Nanobody recognition of a Psychrobacillus Rhs protein

The surface covered by this nanobody was a patch of helices and loops, mixing acidic and nonpolar side chains, on the type IV secretion protein Rhs from Psychrobacillus (possibly a single domain of it). All structures and binding outcomes described here came from prediction, and none was measured.

Target: MNKLKNAIQNNTFNVDELSEIRKEMADLGITKVYDEALIKIDFGKYLRGLMGDPPSAMINPHAHHILFKKGLGQKQQELVREGQEILRRYGVDPIIGVENLVWAPNAVTGQHSLDALKEVVARLRAIEAIDGDFDDIVETLNDLGDIASTR

Starting nanobody: QVQLQESGGGLVQAGDSLRLSCTTSGSTFRILGMGWFRQAPGEEREFGASILVNGSTDYADSVKGRFTISRDNAKNTVYLQMNSLKAEDTAVYYCAASRKYSPRTESDFKYWGQGTQVTVSS

In silico complex, binder last:
């Protein structure tokens, strides 16, 4: 797993390839070890390699998961799990997919709040409810990322 | 749905320059690696150039030094600046997009434009 973590944060795999790797690990019943390793990636290094530097004016920027990669406590984790399942159904890897990542300043109020999480999941549910497509998911993530990076 | 539309093709003289544009519809441009391929009559489609989201570029040897790929994320547009054109550059030029990190072959690209004809006469 350390070789995989290093390959991912050094941008050796793309999102589609990593989604296939996780699917293979699901067939083997070992996705927990994979997911736990991926959460520990240096997402600042990862995102910089894939998307370039953060905006120069952004104060103390970090790589932010629009749908959180991990919930704080049981209530948040249940919502995170539901949102992640929706993203995977639409072909977005919720951990390493750049569709779910944005540069955001660390001083943004409410960036990781339960209310922010509820909004993200509600919007994803809404797209699924109308049989939306991948472009609708990405459009919604873009909008939510803009909110997260400026709130 | 991602749709790609090329423009800027035409008839030019050897030694001329030409700039192709490819505009994406939809919300996904910011996450796509972009490329240009070309297909001369009777030949297989071949890689020309690619540009990753972070701005990194790659070129086929046959165009390196003469062609420059660039992207403008604000306009959802990728460009191919073609300088010192030669008769052998005559082809249909295709814009293509990929979610792969370092796409290079035709199978790495999932989204394709309709193509634009470039004809270089002597």
């Amino acid at each position: 797993m350390n070789k995989l973590k290093n390959a991912i944060q050094n941008n050796t795999f793309n999102v589609d390839e990593l989604s296939e790797i996780r699917k293979e690990m699901a067939d083997l019943g070992i996705t927990k070890v994979y997911d736990e390793a991926l959460i520990k990636i240096d997402f600042g290094k990862y995102l910089r390699g894939l998307m370039g530097d953060p905006p120069s004016a952004m104060i103390n920027p970090h790589a932010h998961h629009i749908l959180f990669k991990k919930g704080l406590g049981q209530k948040q984790q249940e919502l995170v799990r539901e949102g992640q399942e929706i993203l995977r159904r639409y072909g977005v890897d919720p951990i390493i997919g750049v569709e779910n990542l944005v540069w955001a300043p660390n001083a943004v109020t409410g960036q990781h709040s339960l209310d922010a999480l509820k909004e993200v999941v509600a919007r994803l549910r809404a797209i699924e409810a109308i049989d939306g497509d991948f472009d609708d998911i990405v459009e919604t993530l873009n909008d939510l990322g803009d909110i997260a990076s400026t709130r | 749905q991602v749709q790609l539309q090329e423009s800027g093709g035409g008839l030019v003289q050897a030694g001329d320059s030409l700039r192709l544009s490819c505009t994406t519809s939809g919300s996904t441009f910011r996450i796509l690696g972009m490329g240009w391929f070309r297909q001369a009559p009777g030949e297989e489609r071949e890689f020309g150039a690619s540009i990753l989201v972070n701005g990194s570029t790659d070129y086929a040897d046959s165009v390196k030094g003469r062609f420059t790929i660039s992207r403008d994320n604000a306009k959802n547009t990728v460009y191919l600046q073609m300088n010192s054109l030669k008769a052998e550059d005559t082809a249909v030029y295709y814009c293509a997009a990929s979610r792969k990190y370092s796409p290079r072959t035709e199978s790495d690209f999932k989204y394709w434009g309709q193509g634009t004809q470039v004809t270089v006469s002597s």

Numbering is sequential along each chain and follows no antibody scheme. Initially, CDR1 lay against the target's V98–E99 loop and its helix from F134 to N142. CDR2 met target G49–M51, while CDR3 reached target N14, L50, G91, E99 and F134. Every substitution was made in the nanobody, starting from the best design so far, called the current lead.

1. With G26I in CDR1 and R99S in CDR3, the candidate was predicted to underperform the starting design. Binder G26 had only grazed target D135, but R99 had formed a salt bridge with target E99, hydrogen-bonded to the G91 backbone and rested against F134. Serine has neither that reach nor that charge, a plausible cause, although no reliable complex emerged to confirm it.

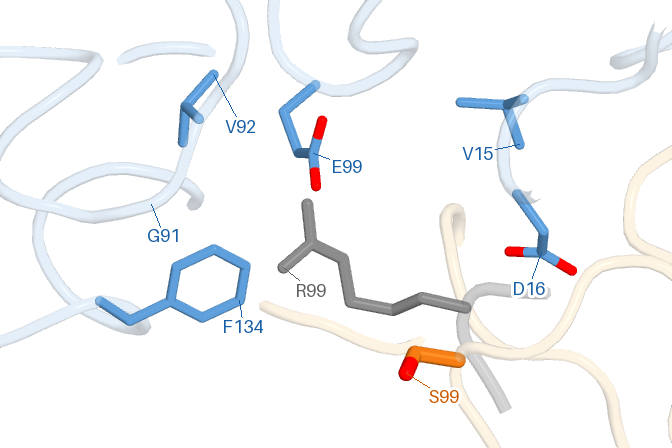
R99S near target G91, E99 and F134, with the old side chain in gray, the new one in orange and target residues in blue. Each close-up shows one of several predicted models, with close polar atoms joined by dashes; the text counts only contacts that most of the models share.

2. According to the prediction, the R30G/I31L variant bound far worse than the current lead. In CDR1, R30 had hydrogen-bonded to target N142 and to the backbone of V98 and E99, while I31 lay against target V98, E99 and F134. The candidate could not be placed with confidence. Glycine removes all of arginine's side-chain donors, though leucine's different branching may also have contributed.

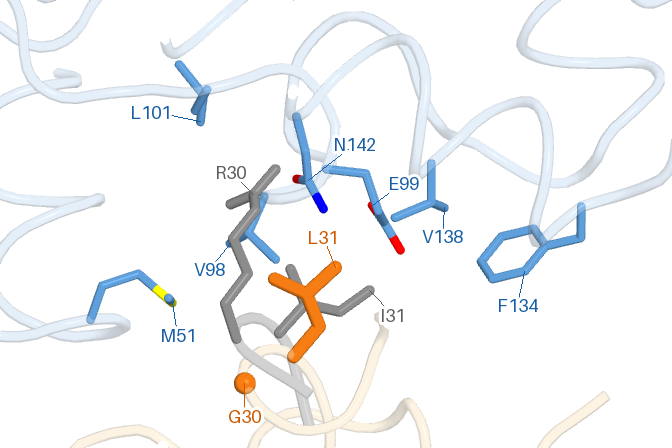
R30G and I31L with target V98, E99, F134 and N142.

3. For I31V in CDR1 with V53I in CDR2, computed affinity improved greatly over the current lead. The smaller V31 kept its contacts with target V98, E99 and F134 and added V138. The longer I53 still touched target M51 and now reached V98. Elsewhere, binder Q1 and T28 gained contacts with target D133 and D135, respectively, while binder S27 left target V138 and binder N54 lost a backbone hydrogen bond to target L50. A closer nonpolar fit around target V98 may explain the gain, and both substitutions were carried forward.

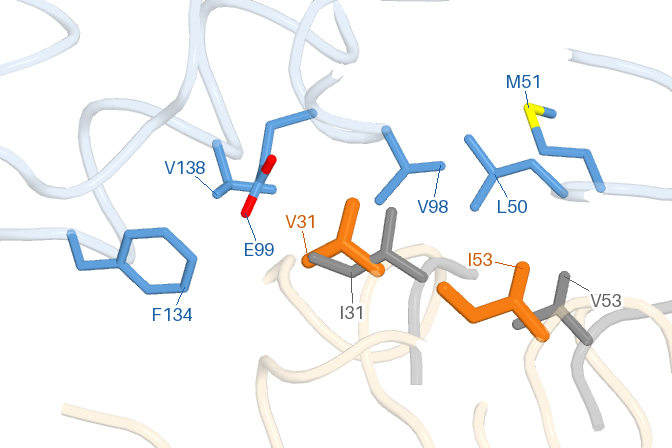
I31V and V53I among target M51, V98, F134 and V138.

4. Together, K100P, Y101F and S102G in CDR3 lowered predicted affinity sharply. In the current lead, K100 had no steady partner, Y101 hydrogen-bonded to the backbone of target G49, and S102 to target D16. The new proline touched target V15 and V98, and the phenylalanine met N14, Y46 and L50, but both hydrogen bonds disappeared. Proline and glycine also alter backbone flexibility, so the loop may have been reshaped unfavorably.

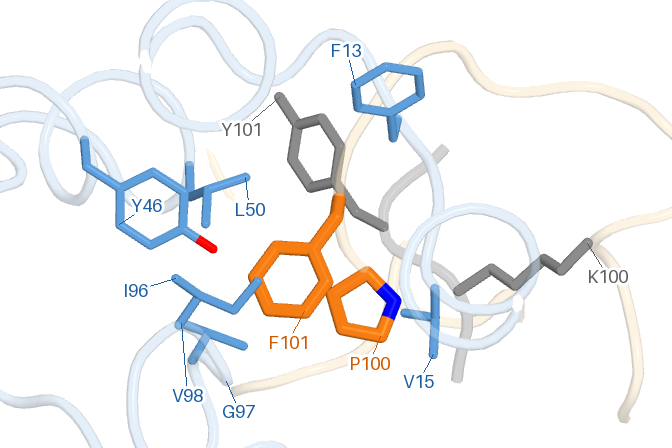
K100P and Y101F near target V15, Y46, L50 and V98.

5. The predicted verdict on R99Q with S102Y was much weaker binding. Binder R99 had been hydrogen-bonding to the backbone of target Y90 and G91, and binder S102 to target D16. Glutamine is shorter than arginine and neutral, and tyrosine is much bulkier than serine. Either could have disturbed CDR3, but no dependable arrangement was found.

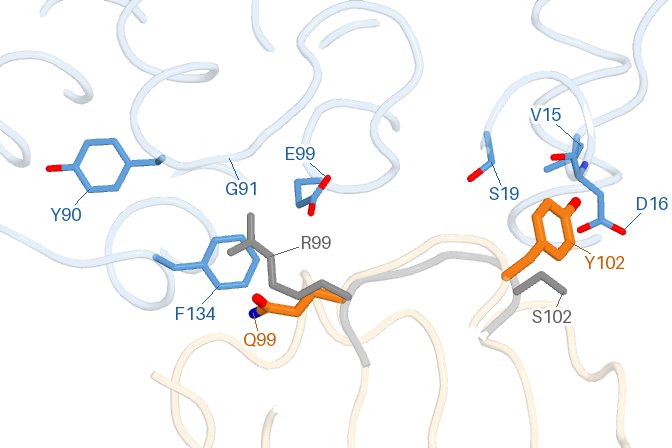
R99Q and S102Y laid onto the earlier design's pose, near target D16, Y90 and G91.

6. When T28E was paired with R99S, modelled binding deteriorated markedly. In CDR1, T28 had nestled against target F134, D135 and V138, where glutamate would bring a negative charge close to an aspartate. Serine again removed the long side chain of binder R99. The position of the binder was uncertain, so both explanations remained inferences.

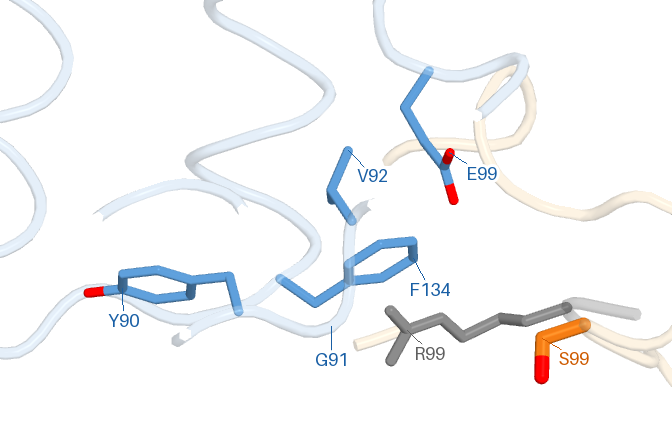
R99S laid onto the earlier design's pose, beside target Y90, G91, E99 and F134.

7. With L32Y in CDR1 and Y101F and S102D in CDR3, the binder was predicted to outperform the current lead. Y32 brushed target F134 and D135, where leucine had made no steady contact. F101 gave up the hydrogen bond to target G49 but lay against N14, V15 and L50, and both F101 and D102 made backbone hydrogen bonds to target D16. Some contacts of binder Q1, S27 and V31 were lost, and an aspartate beside target D16 is not an obvious advantage, so the contacts explained the gain only partly. All three substitutions were kept, showing that Y101F, also present in candidate 4, could be accommodated.

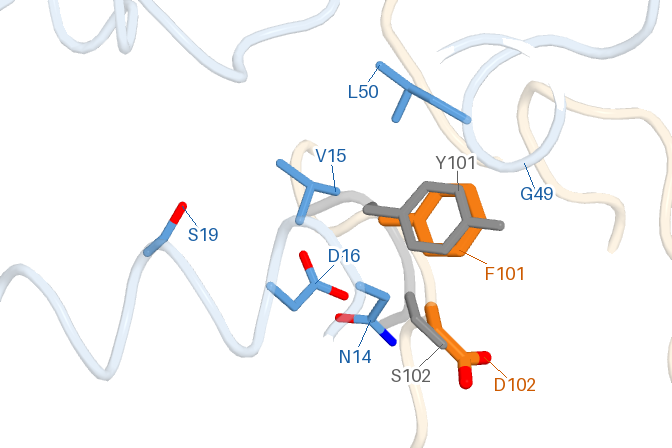
Y101F and S102D beside target N14, V15, D16 and L50.

8. According to the prediction, the S27R/K100I variant bound better than the current lead. In CDR1, R27 kept serine's backbone hydrogen bond to target N142, lay along E139 and added a salt bridge to D143. In CDR3, I100 only skimmed target D16, which lysine had contacted more fully. A positive charge suits this acidic helix and was the likelier source of the gain, although it was not tested alone. Both substitutions entered the current lead.

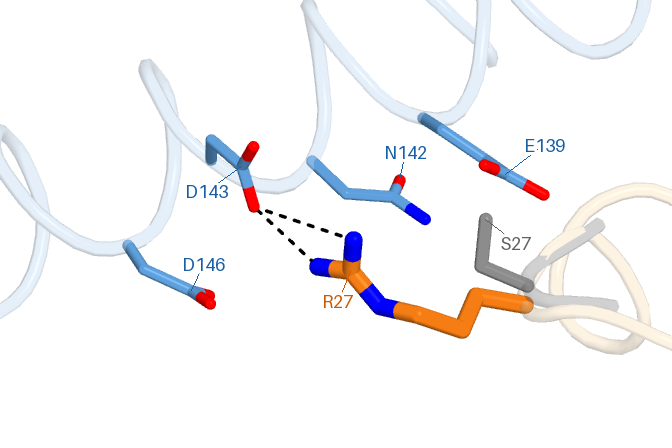
S27R with target E139, N142, D143 and D146.

9. For R27W with Y32M, computed affinity fell far below that of the current lead. Tryptophan could not replace the salt bridge from binder R27 to target D143, and methionine removed a ring that had lightly touched target F134 and D135. No convincing complex formed in the model. Since serine had been workable at position 27, bulk may have mattered as well as charge.

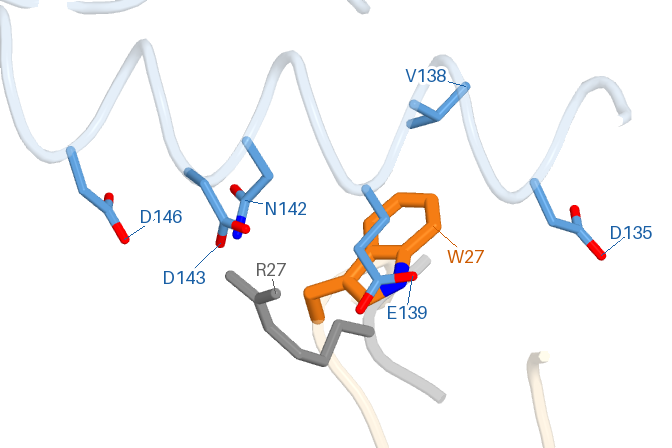
R27W beside target E139, N142 and D143.

10. The combination of Y32F and N54S greatly reduced predicted affinity. Binder Y32, a marginal contact, lost only its hydroxyl. In CDR2, N54 had hydrogen-bonded to the backbone of target G49 and leaned on M51, and serine may be too short to make that bond. The candidate's placement was too uncertain to show this directly.

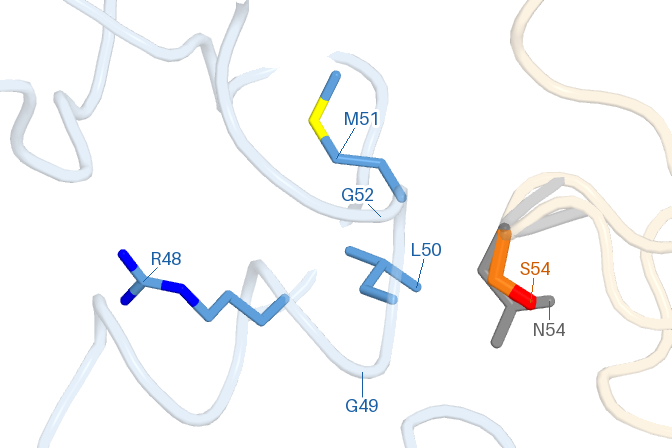
N54S laid onto the earlier design's pose, near target G49, L50 and M51.

11. R30W with D102Y came out far worse in the prediction. W30 lay against target M51 and V138 but made none of arginine's hydrogen bonds to V98, E99 and N142. Binder R27 left target N142 and D143 for salt bridges with D133, D136 and E139, and binder V31 lost target V98. Because Y102 kept its backbone bond to target D16, the disruption of CDR1 seemed the likelier cause.

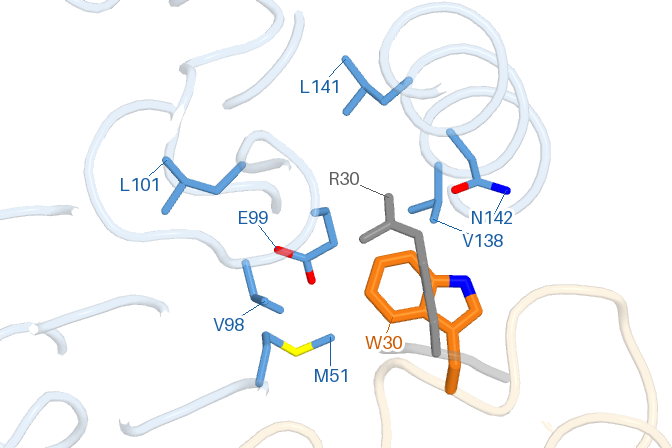
R30W among target M51, V98, E99, V138 and N142.

12. When R30L, V31F and I53L were combined, modelled binding deteriorated steeply. L30 made only glancing contact with target N142, and arginine's hydrogen bonds were gone. F31 kept target V98 and E99 but traded F134 for V138 and N142, while L53 added target L50 to M51 and V98. The added nonpolar contact apparently could not make up for the polar bonds.

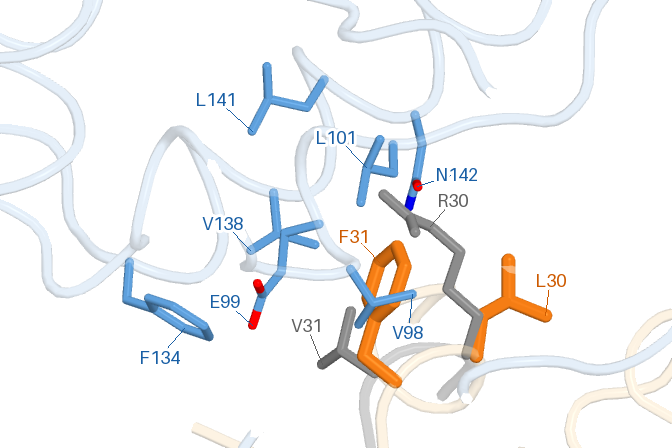
R30L and V31F near target V98, E99, F134 and N142.

13. With G26I and N54S in place, the binder was predicted to fall well short of the current lead. I26 found no steady partner, whereas glycine had grazed target E139. S54 still touched target M51 but lacked the hydrogen bond to G49, as suspected for candidate 10. CDR1 was also disturbed: R27 moved from target N142 and D143 toward D133 and D136, and R30 lost its bond to target V98. Either substitution could have been responsible.

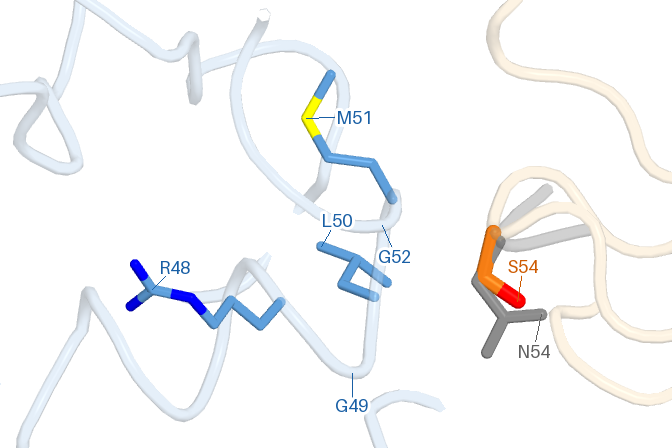
N54S beside target G49, L50 and M51.

14. According to the prediction, the R30F/R99S/I100N variant bound far more weakly than the current lead. Binder I100 had scarcely touched target D16, but R30 and R99 had both engaged target E99, through its backbone and its charge, respectively. Neither phenylalanine nor serine could be expected to reproduce those interactions, and no trustworthy complex was obtained.

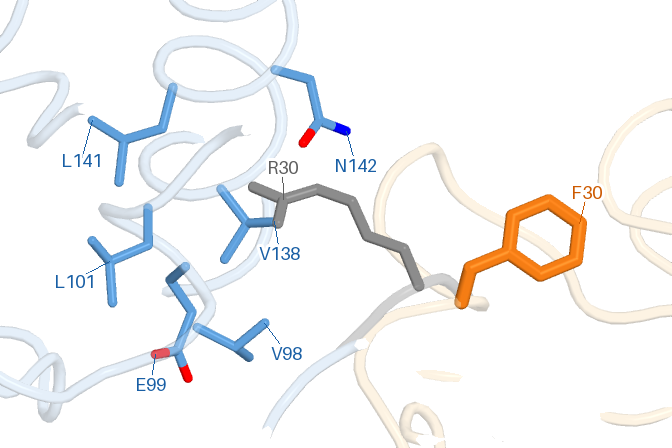
R30F laid onto the earlier design's pose, near target V98, E99 and N142.

15. For R27H with R99Y, computed affinity declined sharply relative to the current lead. H27 touched target D135 and E139, but its backbone hydrogen bond moved from N142 to D135 and the salt bridge to D143 was lost. Y99 made no lasting contact, leaving arginine's interactions with target G91, E99 and F134 unreplaced. Largely neutral rings seemed poor stand-ins for long cations on this acidic surface.

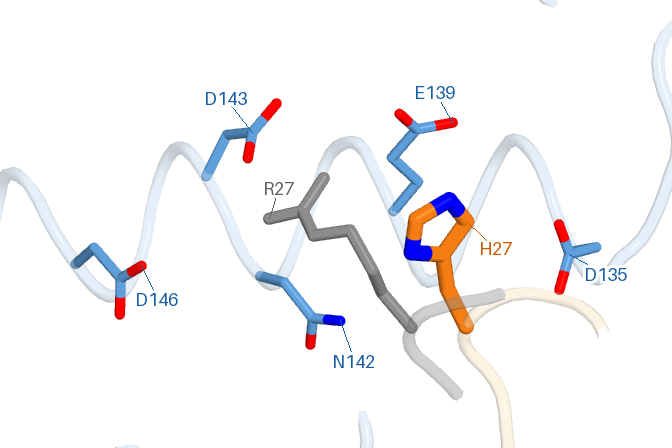
R27H with target D135, E139, N142 and D143.

16. T28N and I53H together lowered predicted affinity substantially. Binder T28 had fitted against target D135 and V138, and binder I53 against target M51 and V98. Both replacements brought more polar groups to partly or wholly nonpolar contacts, which may have been costly, but the model settled on no clear binding mode.

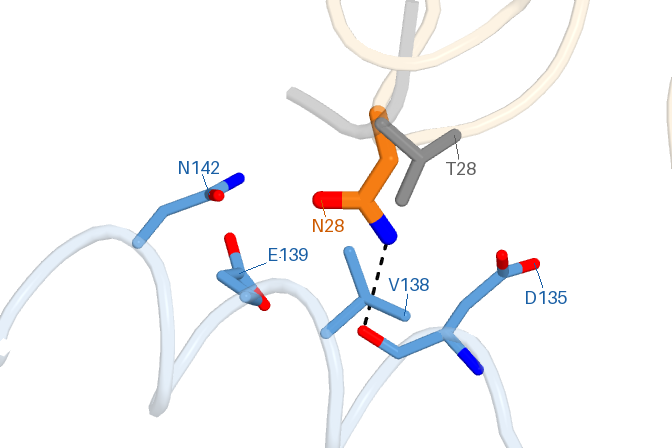
T28N near target D135, V138 and E139.

17. The predicted verdict on I53H, N54A and F101H was far poorer binding. Histidines replaced the hydrophobic side chains that had covered target M51 and V98 from CDR2, and V15 and L50 from CDR3. Alanine could not supply asparagine's hydrogen bond to target G49. With no reliable structure, the effects could not be separated.

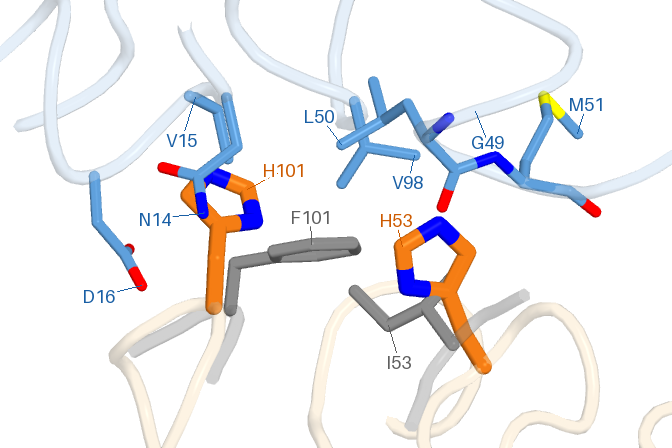
I53H and F101H laid onto the earlier design's pose, near target V15, L50, M51 and V98.

18. When I100W was paired with F101N, modelled binding weakened greatly. W100 took over the contacts with target N14, V15 and L50 that phenylalanine had made, and N101 hydrogen-bonded to target D16. However, binder D102 lost its backbone bond to D16, and binder I53 lost target V98. Covering the same patch from the neighboring position may have pulled the loops out of place.

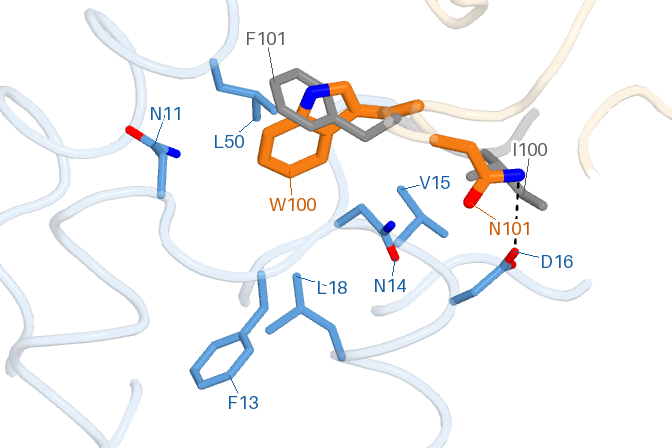
I100W and F101N beside target N14, V15, D16 and L50.

Candidate 8 was the best design overall, with a confidently modelled interface and predicted binding far better than the start. It carried S27R, I31V, L32Y, V53I, K100I, Y101F and S102D.

Final nanobody: QVQLQESGGGLVQAGDSLRLSCTTSGRTFRVYGMGWFRQAPGEEREFGASILINGSTDYADSVKGRFTISRDNAKNTVYLQMNSLKAEDTAVYYCAASRIFDPRTESDFKYWGQGTQVTVSS

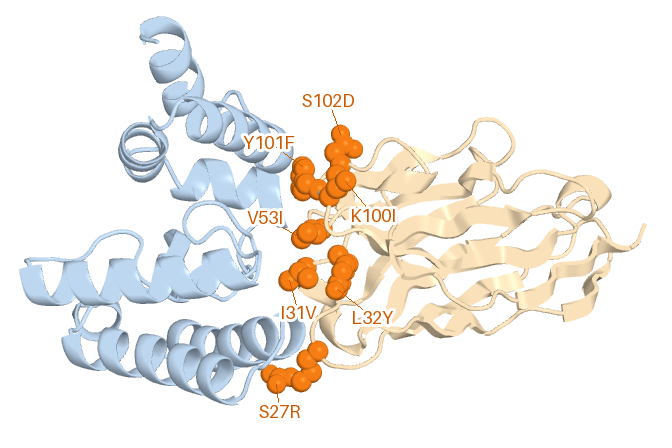
The whole final complex, with the target in pale blue, the binder in pale orange and the side chains that differ from the start as orange spheres.

Because substitutions always came in groups, the preferences of this target were inferred from patterns across candidates. The predictions favored arginine at three binder positions: 30 for hydrogen bonds to target N142 and the V98–E99 backbone, 99 for target G91 and E99, and 27 for target D143. They favored branched aliphatic side chains around target V98, with binder V31 also meeting F134 and binder I53 also meeting M51. Binder T28 suited target D135 and V138, and binder N54 reached the backbone of target G49. In CDR3, the preferred arrangement set the ring of F101 against target V15 and L50, with backbone hydrogen bonds from binder positions 101 and 102 to target D16. Binder Y32 and I100 touched the target only lightly, and their roles remained unclear.

The predictions disfavored every candidate that replaced one of those arginines, shortened binder N54, or put histidine or asparagine in place of binder I53 or F101. Candidates with larger side chains at binder positions 26 or 28 also fared poorly. New nonpolar contacts or salt bridges elsewhere did not compensate when the hydrogen bonds of binder R30 were lost.